Interviewer: The target is ribosomal protein L35Ae from a Nitrososphaeria archaeon: MAWLIGYVLSERFKRSGRSKKKKDYILDFPGVNDKETASLLVGREIEYRDNFVRVEGKIVRTHGVRGRVRARFTKPLPGGFWKGKVYLRVDKPVLEVAKYVEGSYQTV

The starting design is a 93-residue minibinder: MSKELLKELIKILRKFQLKTFKKIMDIMDDIEEVLDKLREEVRKKGDGEEGRRKIERIDEIEDEAIKLAIAIMQGLEKSVEKIVEIIEEELKQ

Here is the predicted structure of the unmutated complex.
């Protein structure tokens, strides 16, 4: 069992005119470099962490073809979210297809 | 039983899952493209409250489609896990 460490790249808004929208965030997990590998992450729970807050979320979609994903969080991430990390528990199927990147994994 | 063939079967099942998950995400991209076109049509008409209601309905459709995709993918993952577990137990013998 291991934790994959990723990062929040940007917010993604859907245009709706006057409706209030939940924010999707675009995440990058080093070592997850194509859509096929990223698809294994869809549906998995994640936690954003920085020095001040911890925010739970879920991966809801792939984003593009380079291995990025979209996530929704239980509350909006703070300003400065590019300084935080996103933690994702991974298992053997993910570990077998994702490329190893030094510093992007946290094991027991 | 041949341990080599059992290991090959696990590889086939993992490839099946991987390809199926990617295909589901490709389909979700196609759905998103259609929903974006529908949103554009609504904006062109410039309706106030009627336009807002239609955008909210499109957003609802998208959210339900995401829920559907995730439910299918999680069910498939659980089934593949069960089969792989049976094969792995046999490999220990």
């Amino acid at each position: 069992m291991a934790w994959l460490i990723g990062y929040v790249l940007s917010e993604r808004f859907k245009r709706s005119g006057r409706s209030k929208k939940k924010k999707d965030y675009i995440l990058d997990f080093p070592g997850v470099n194509d859509k096929e590998t990223a698809s294994l992450l869809v549906g998995r729970e994640i936690e954003y962490r920085d020095n001040f807050v911890r925010v739970e979320g879920k991966i809801v979609r792939t984003h593009g073809v380079r291995g990025r994903v979209r996530a929704r969080f239980t509350k909006p991430l703070p300003g400065g979210f590019w300084k935080g990390k996103v933690y994702l528990r991974v298992d053997k199927p993910v570990l077998e297809v994702a490329k190893y990147v030094e510093g992007s994994y946290q094991t027991v | 039983m041949s341990k080599e063939l059992l290991k090959e079967l696990i590889k086939i099942l993992r490839k099946f899952q991987l390809k199926t998950f990617k295909k589901i995400m490709d389909i979700m991209d196609d759905i998103e493209e259609v929903l974006d076109k529908l949103r554009e049509e609504v904006r062109k008409k410039g309706d106030g409250e009627e336009g807002r209601r239609k955008i909210e309905r499109i957003d609802e459709i998208e959210d339900e489609a995401i829920k559907l995709a995730i439910a299918i993918m999680q069910g498939l993952e659980k089934s593949v896990e069960k089969i792989v577990e049976i094969i792995e137990e046999e490999l220990k013998q």

Where does it sit?

Designer: Its two helices lie across target L40, V42 and P93, beside basic target residues including R12, K35, R44, R61, R70 and R72, and reach the target loop around R15. Every structure and binding outcome here is computed, not measured.

Interviewer: The start is our template, the best design so far. What does E32D+E49D+E62L do?

Designer: In helix 1, E32 forms salt bridges with target R12, R61 and R70. In helix 2, E62 pairs with target K14, while E49 has no stable partner. Computed binding goes down. D32 loses target R12, probably through shorter reach, and L62 makes no lasting contact.

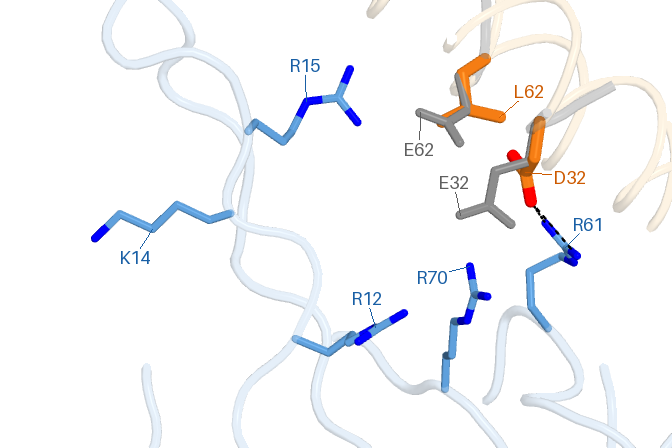
E32D+E62L, with old side chains gray, new ones orange, and target R12, K14, R61 and R70 blue. In every panel, a dashed line is a polar contact in that particular model; the text counts only contacts that most of the models share.

Interviewer: And F21L+I66E+E81M?

Designer: F21 rests on target S39 and L40, I66 lies against target R61, and E81 sits near the target's acidic D91. This variant is predicted to bind better and becomes the template. L21 keeps the same partners, E66 bridges target R61 and R72, and M81 covers target P93. Added charge pairing and relieved repulsion may both contribute.

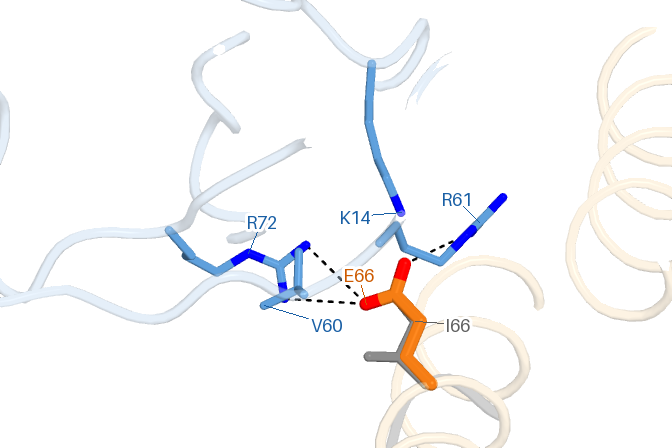
I66E beside target V60, R61 and R72.

Interviewer: What about E66D+M81E?

Designer: These change the residues that have just engaged target R61, R72 and P93. The pair is predicted to impair binding. D66 keeps its salt bridges, but E81 only grazes target P93, so lost nonpolar packing is the likelier cause.

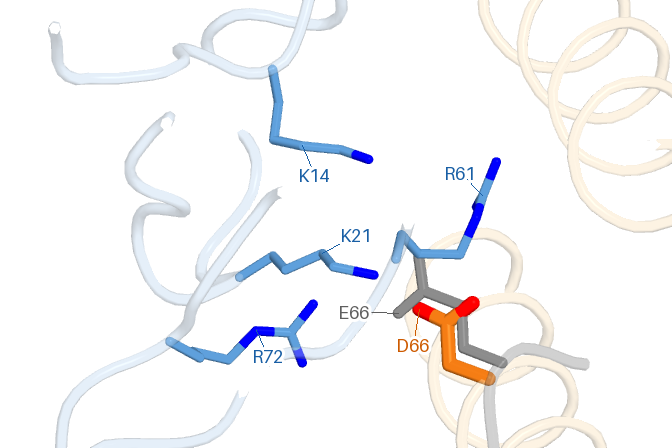
E66D with target R61 and R72.

Interviewer: How does L21D+I55L+E66H fare?

Designer: L21 contacts target S39 and L40, I55 brushes target S16, and E66 pairs with target R61 and R72. Computed binding drops sharply. The binder adopts a different pose, with D21, L55 and H66 near target W82, V65 and L9, respectively. Putting charge against a leucine while removing it beside arginines plausibly undermines the original fit.

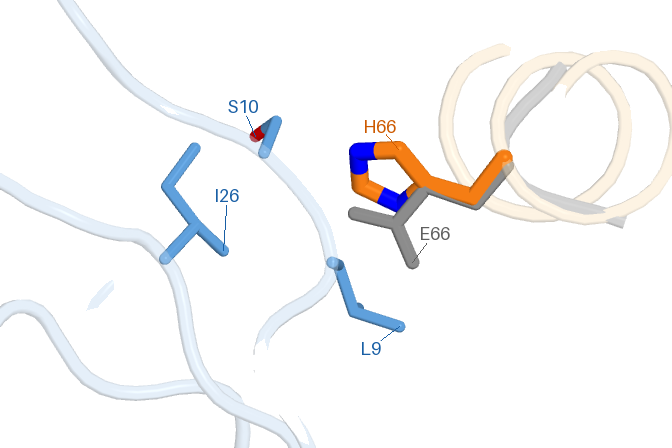
E66H near target L9, S10 and I26, with the old binder overlaid on the new pose.

Interviewer: What happens with M28D+I55Y+D59E?

Designer: M28 leans on target R61, I55 skims target S16, and D59 meets target K21. The variant underperforms in silico. D28 gains a salt bridge and backbone hydrogen bond to target R61, while the others keep their partners. These contacts don't explain the decline.

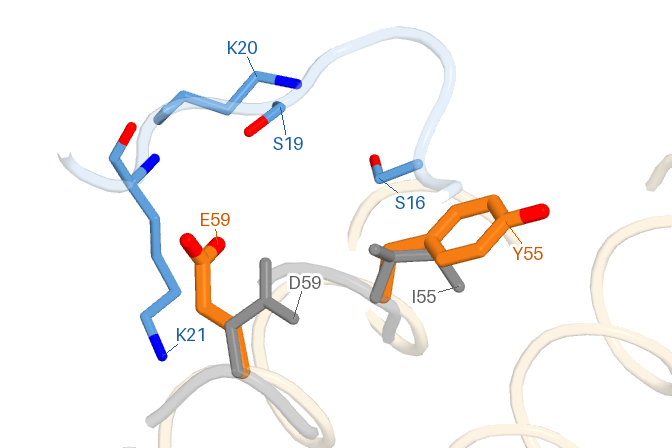
I55Y+D59E near target S16 and K21.

Interviewer: And M28L+R39M+D59E?

Designer: M28 and D59 touch target R61 and K21, respectively, while R39 lacks a steady partner. This round is predicted to destabilize the complex. L28 keeps target R61, M39 stays free, and E59 hydrogen-bonds to target S19. Binder Q74 loses its hydrogen bond to the target's G43 backbone, which may contribute.

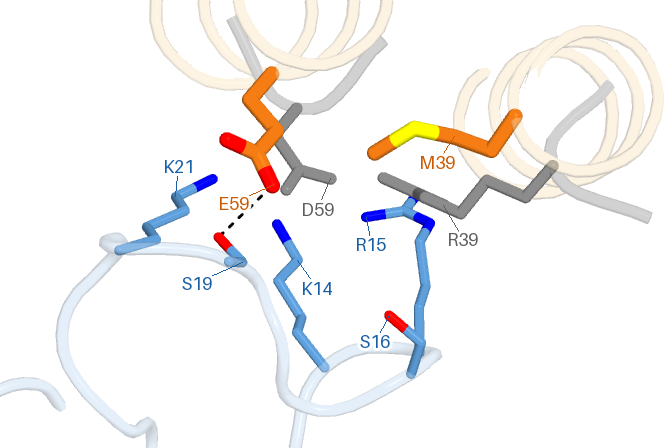
R39M+D59E with target R15, S19 and K21.

Interviewer: What comes of D26E+M73F+E88R?

Designer: D26 pairs with target K35, M73 covers target S39 and V42, and E88 pairs with target K92. Computed binding falls. F73 keeps its partners, but E26 and R88 form no salt bridges, and Q74 again releases target G43. Those losses may outweigh new contacts from M81 and E85 to target K92.

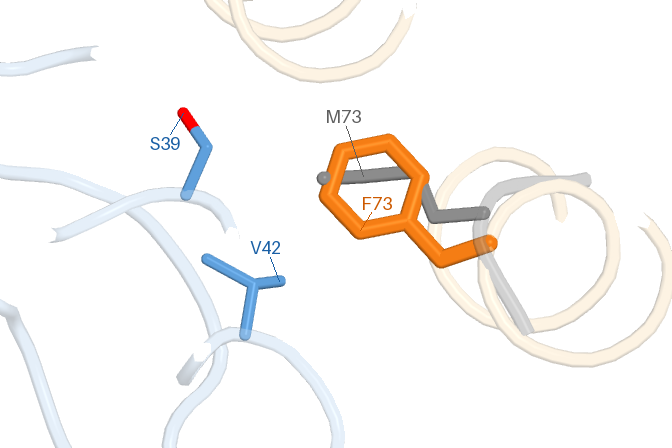
M73F against target S39 and V42.

Interviewer: How about R39A+E88K?

Designer: R39 has no regular contact, and E88 bridges to target K92. The pair is predicted to improve binding and joins the template. K88 pairs with target E96, while target R18 settles against binder A39 and I55 and bridges to binder D36 and D59. Removing a bulky positive side chain may let this basic loop approach, though neither mutation is isolated.

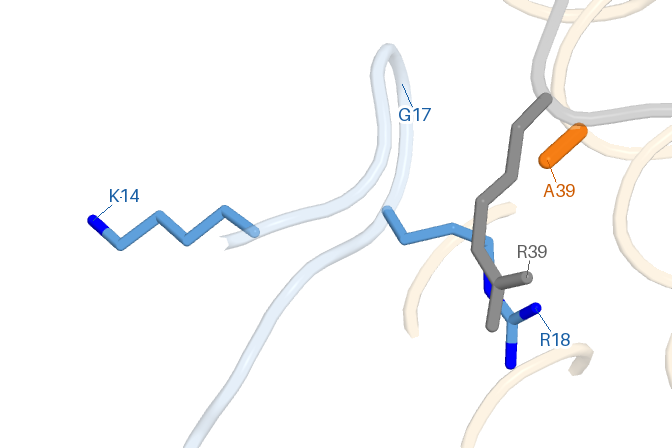
R39A beside target K14, G17 and R18.

Interviewer: What does L18F+E32Y+E85W do?

Designer: L18 touches target L40, E32 engages target R12, R61 and R70, and E85 pairs with target K92 near E96. The variant is predicted to bind far worse. It cannot be placed reliably, so its contacts are unknown. Added bulk and lost charge pairing are both plausible causes.

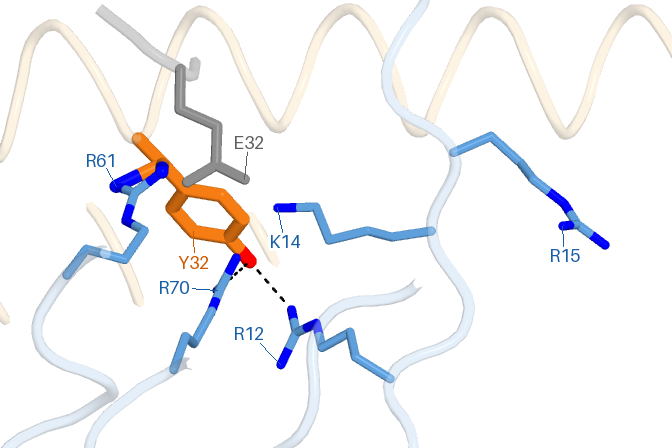
E32Y with target R12, R61 and R70.

Interviewer: And K15E+E66H+Q74R?

Designer: K15 has no stable partner, E66 bridges target R61 and R72, and Q74 grazes target G43. Computed binding goes down. E15 stays free, H66 touches target R61 without salt bridges, and R74 approaches target R44. Both helix 2 changes seem poorly matched to a positive surface.

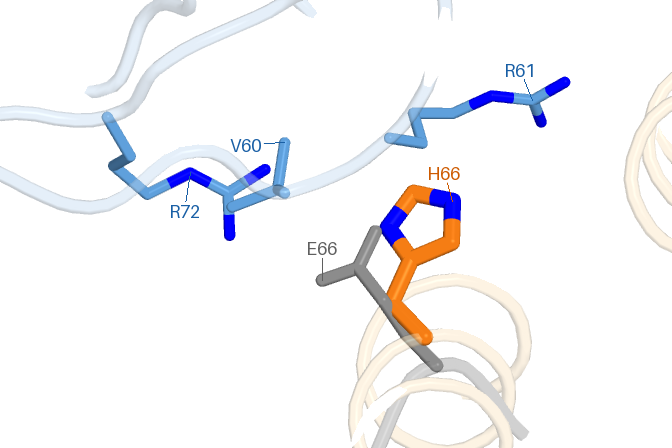
E66H beside target V60, R61 and R72.

Interviewer: What about K22H+E62A+E77W?

Designer: K22 lies along target K35 and E36, E62 pairs with target R18 and R61, and E77 with target R44. This round is predicted to destabilize the complex greatly. H22 keeps its partners, A62 just brushes target R15, and W77 rests on target R44. Binder E66 also loses target R61, so lost salt bridges are the likely explanation.

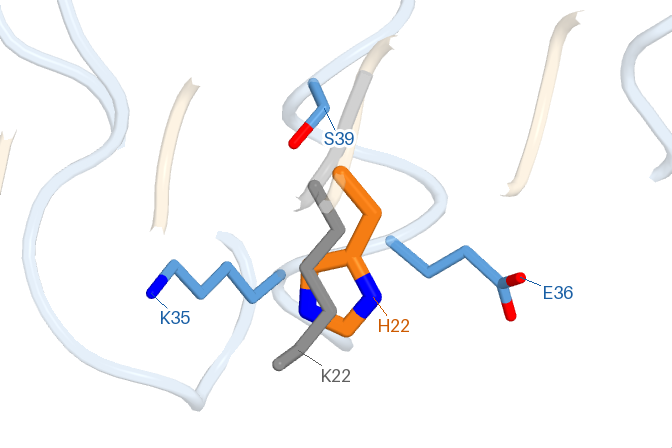
K22H near target K35, E36 and S39.

Interviewer: How does K22Y+E66R+E77K compare?

Designer: K22 contacts target K35 and E36, while E66 and E77 between them engage target R61, R72 and R44. The variant underperforms severely in silico, and no dependable pose emerges. Reversing those charges probably turns attraction into repulsion.

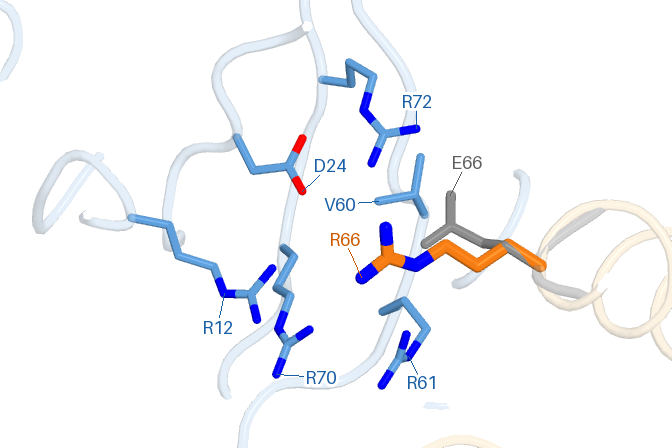
E66R overlaid on the earlier design's pose, with target R61, R70 and R72.

Interviewer: And M25S+I55T?

Designer: M25 nestles against target V42, R61 and T62, and I55 against target G17, R18 and S19. Computed binding is about unchanged, and the template stays. S25 hydrogen-bonds to target S39, perhaps offsetting lost packing, and T55 retains target S19. Binder E66 loses its bridge to target R61 without an evident net cost.

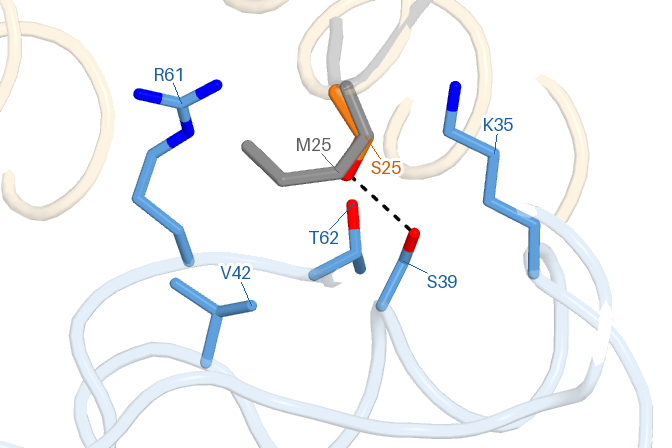
M25S among target S39, V42, R61 and T62.

Interviewer: What follows from E32N+D59S?

Designer: E32 bridges target R12, R61 and R70, while D59 pairs with target R18 and hydrogen-bonds to the target's S19 backbone. The pair is predicted to impair binding heavily. N32 hydrogen-bonds to target R15 and touches R61, and S59 disengages. Neutral polar groups apparently cannot replace these charges together.

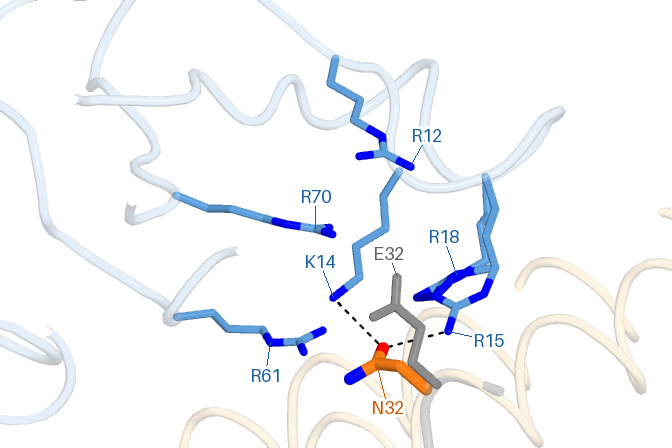
E32N with target R12, R15, R61 and R70.

Interviewer: What about Q17L+D47Q+D63I?

Designer: Q17 lightly touches target L40. Neither D47, in the binder's loop, nor D63 has a steady partner. This variant outperforms the template in silico and replaces it. L17 still only grazes target L40, Q47 stays free, and I63 skims target K14 and R72. Binder R43 and I55 gain target R15 as contacts with target R18 recede. That shift might help, but the contacts give no clear cause.

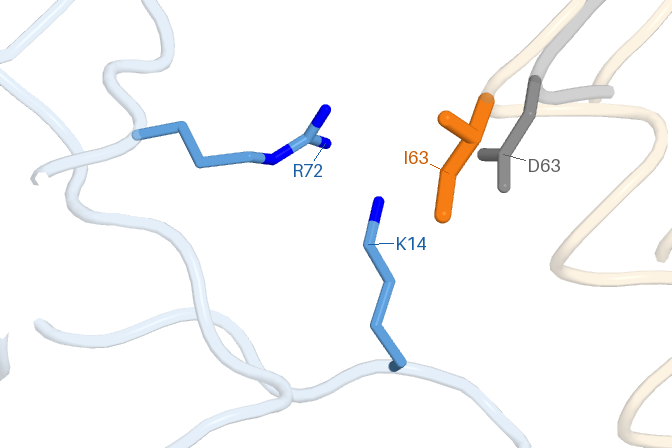
D63I near target K14 and R72.

Interviewer: How does L17Y+E32I fare?

Designer: L17 brushes target L40, and E32 holds target R12, R61 and R70. It is predicted to bind worse. Y17 settles on target L40 and I32 on target R61, but position 32's salt bridges vanish, as does the one from D29 to target R61. The added packing probably cannot compensate.

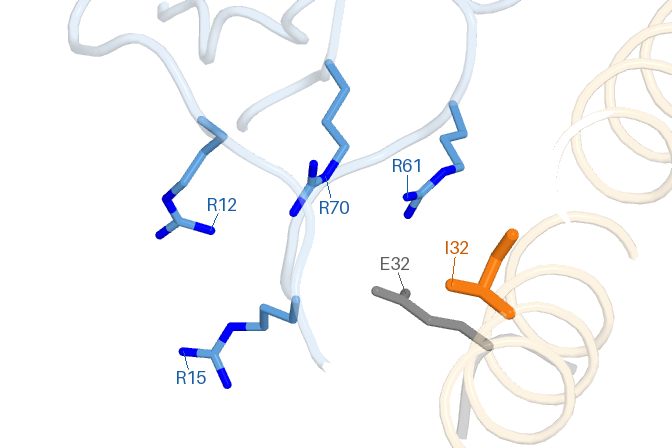
E32I beside target R12, R61 and R70.

Interviewer: And E66I+E85D?

Designer: E66 pairs with target R61 and R72, while E85 scarcely reaches target K92. Computed binding declines. I66 lies against target V60 and R61, and D85 bridges to target K92, but binder E62 loses target R61. The result suggests that charge at position 66 matters beyond packing.

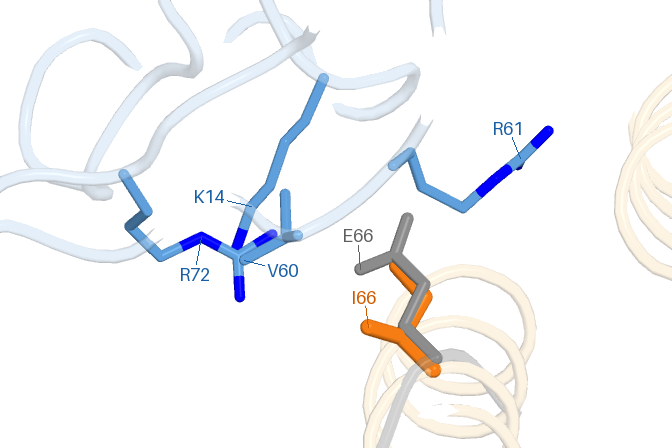
E66I with target V60, R61 and R72.

Interviewer: Which design is best overall?

Designer: The template carrying Q17L+F21L+R39A+D47Q+D63I+I66E+E81M+E88K has a confidently modelled interface and is predicted to bind far better than the start: MSKELLKELIKILRKFLLKTLKKIMDIMDDIEEVLDKLAEEVRKKGQGEEGRRKIERIDEIEIEAEKLAIAIMQGLEKSVMKIVEIIKEELKQ

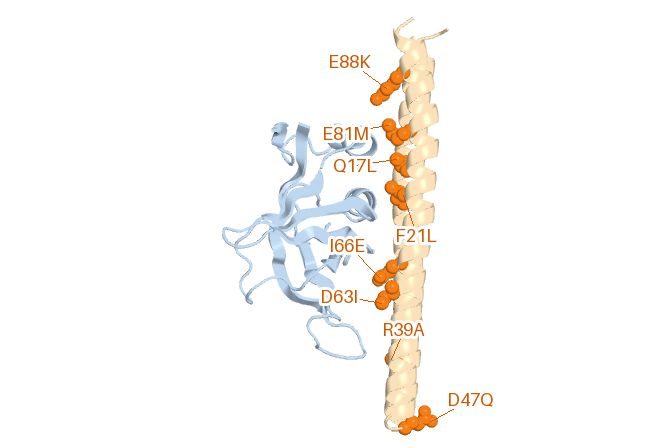
The final complex, with the target pale blue, the binder pale orange, and side chains that differ from the start as orange spheres.

Interviewer: What does this target want from a binder?

Designer: The predictions favor acidic side chains facing its basic surface. Glutamates suit binder position 32, opposite target R12, R61 and R70, and position 66, opposite target R61 and R72. Around them, D26 and D29 meet target K35, D36, D59 and E62 meet target R15, and E77 meets target R44.

They also favor nonpolar packing from L21 on target L40, I70 and M73 on target V42, and M81 on target P93, along with a small residue at binder position 39 and lysine at 88, facing target E96. Binder position 25 appears to tolerate serine.

They disfavor neutralizing or reversing the central acids, or placing acids at binder positions 21 and 81, and an extra salt bridge does not guarantee a gain. Because mutations come in groups, each single-position preference remains an inference.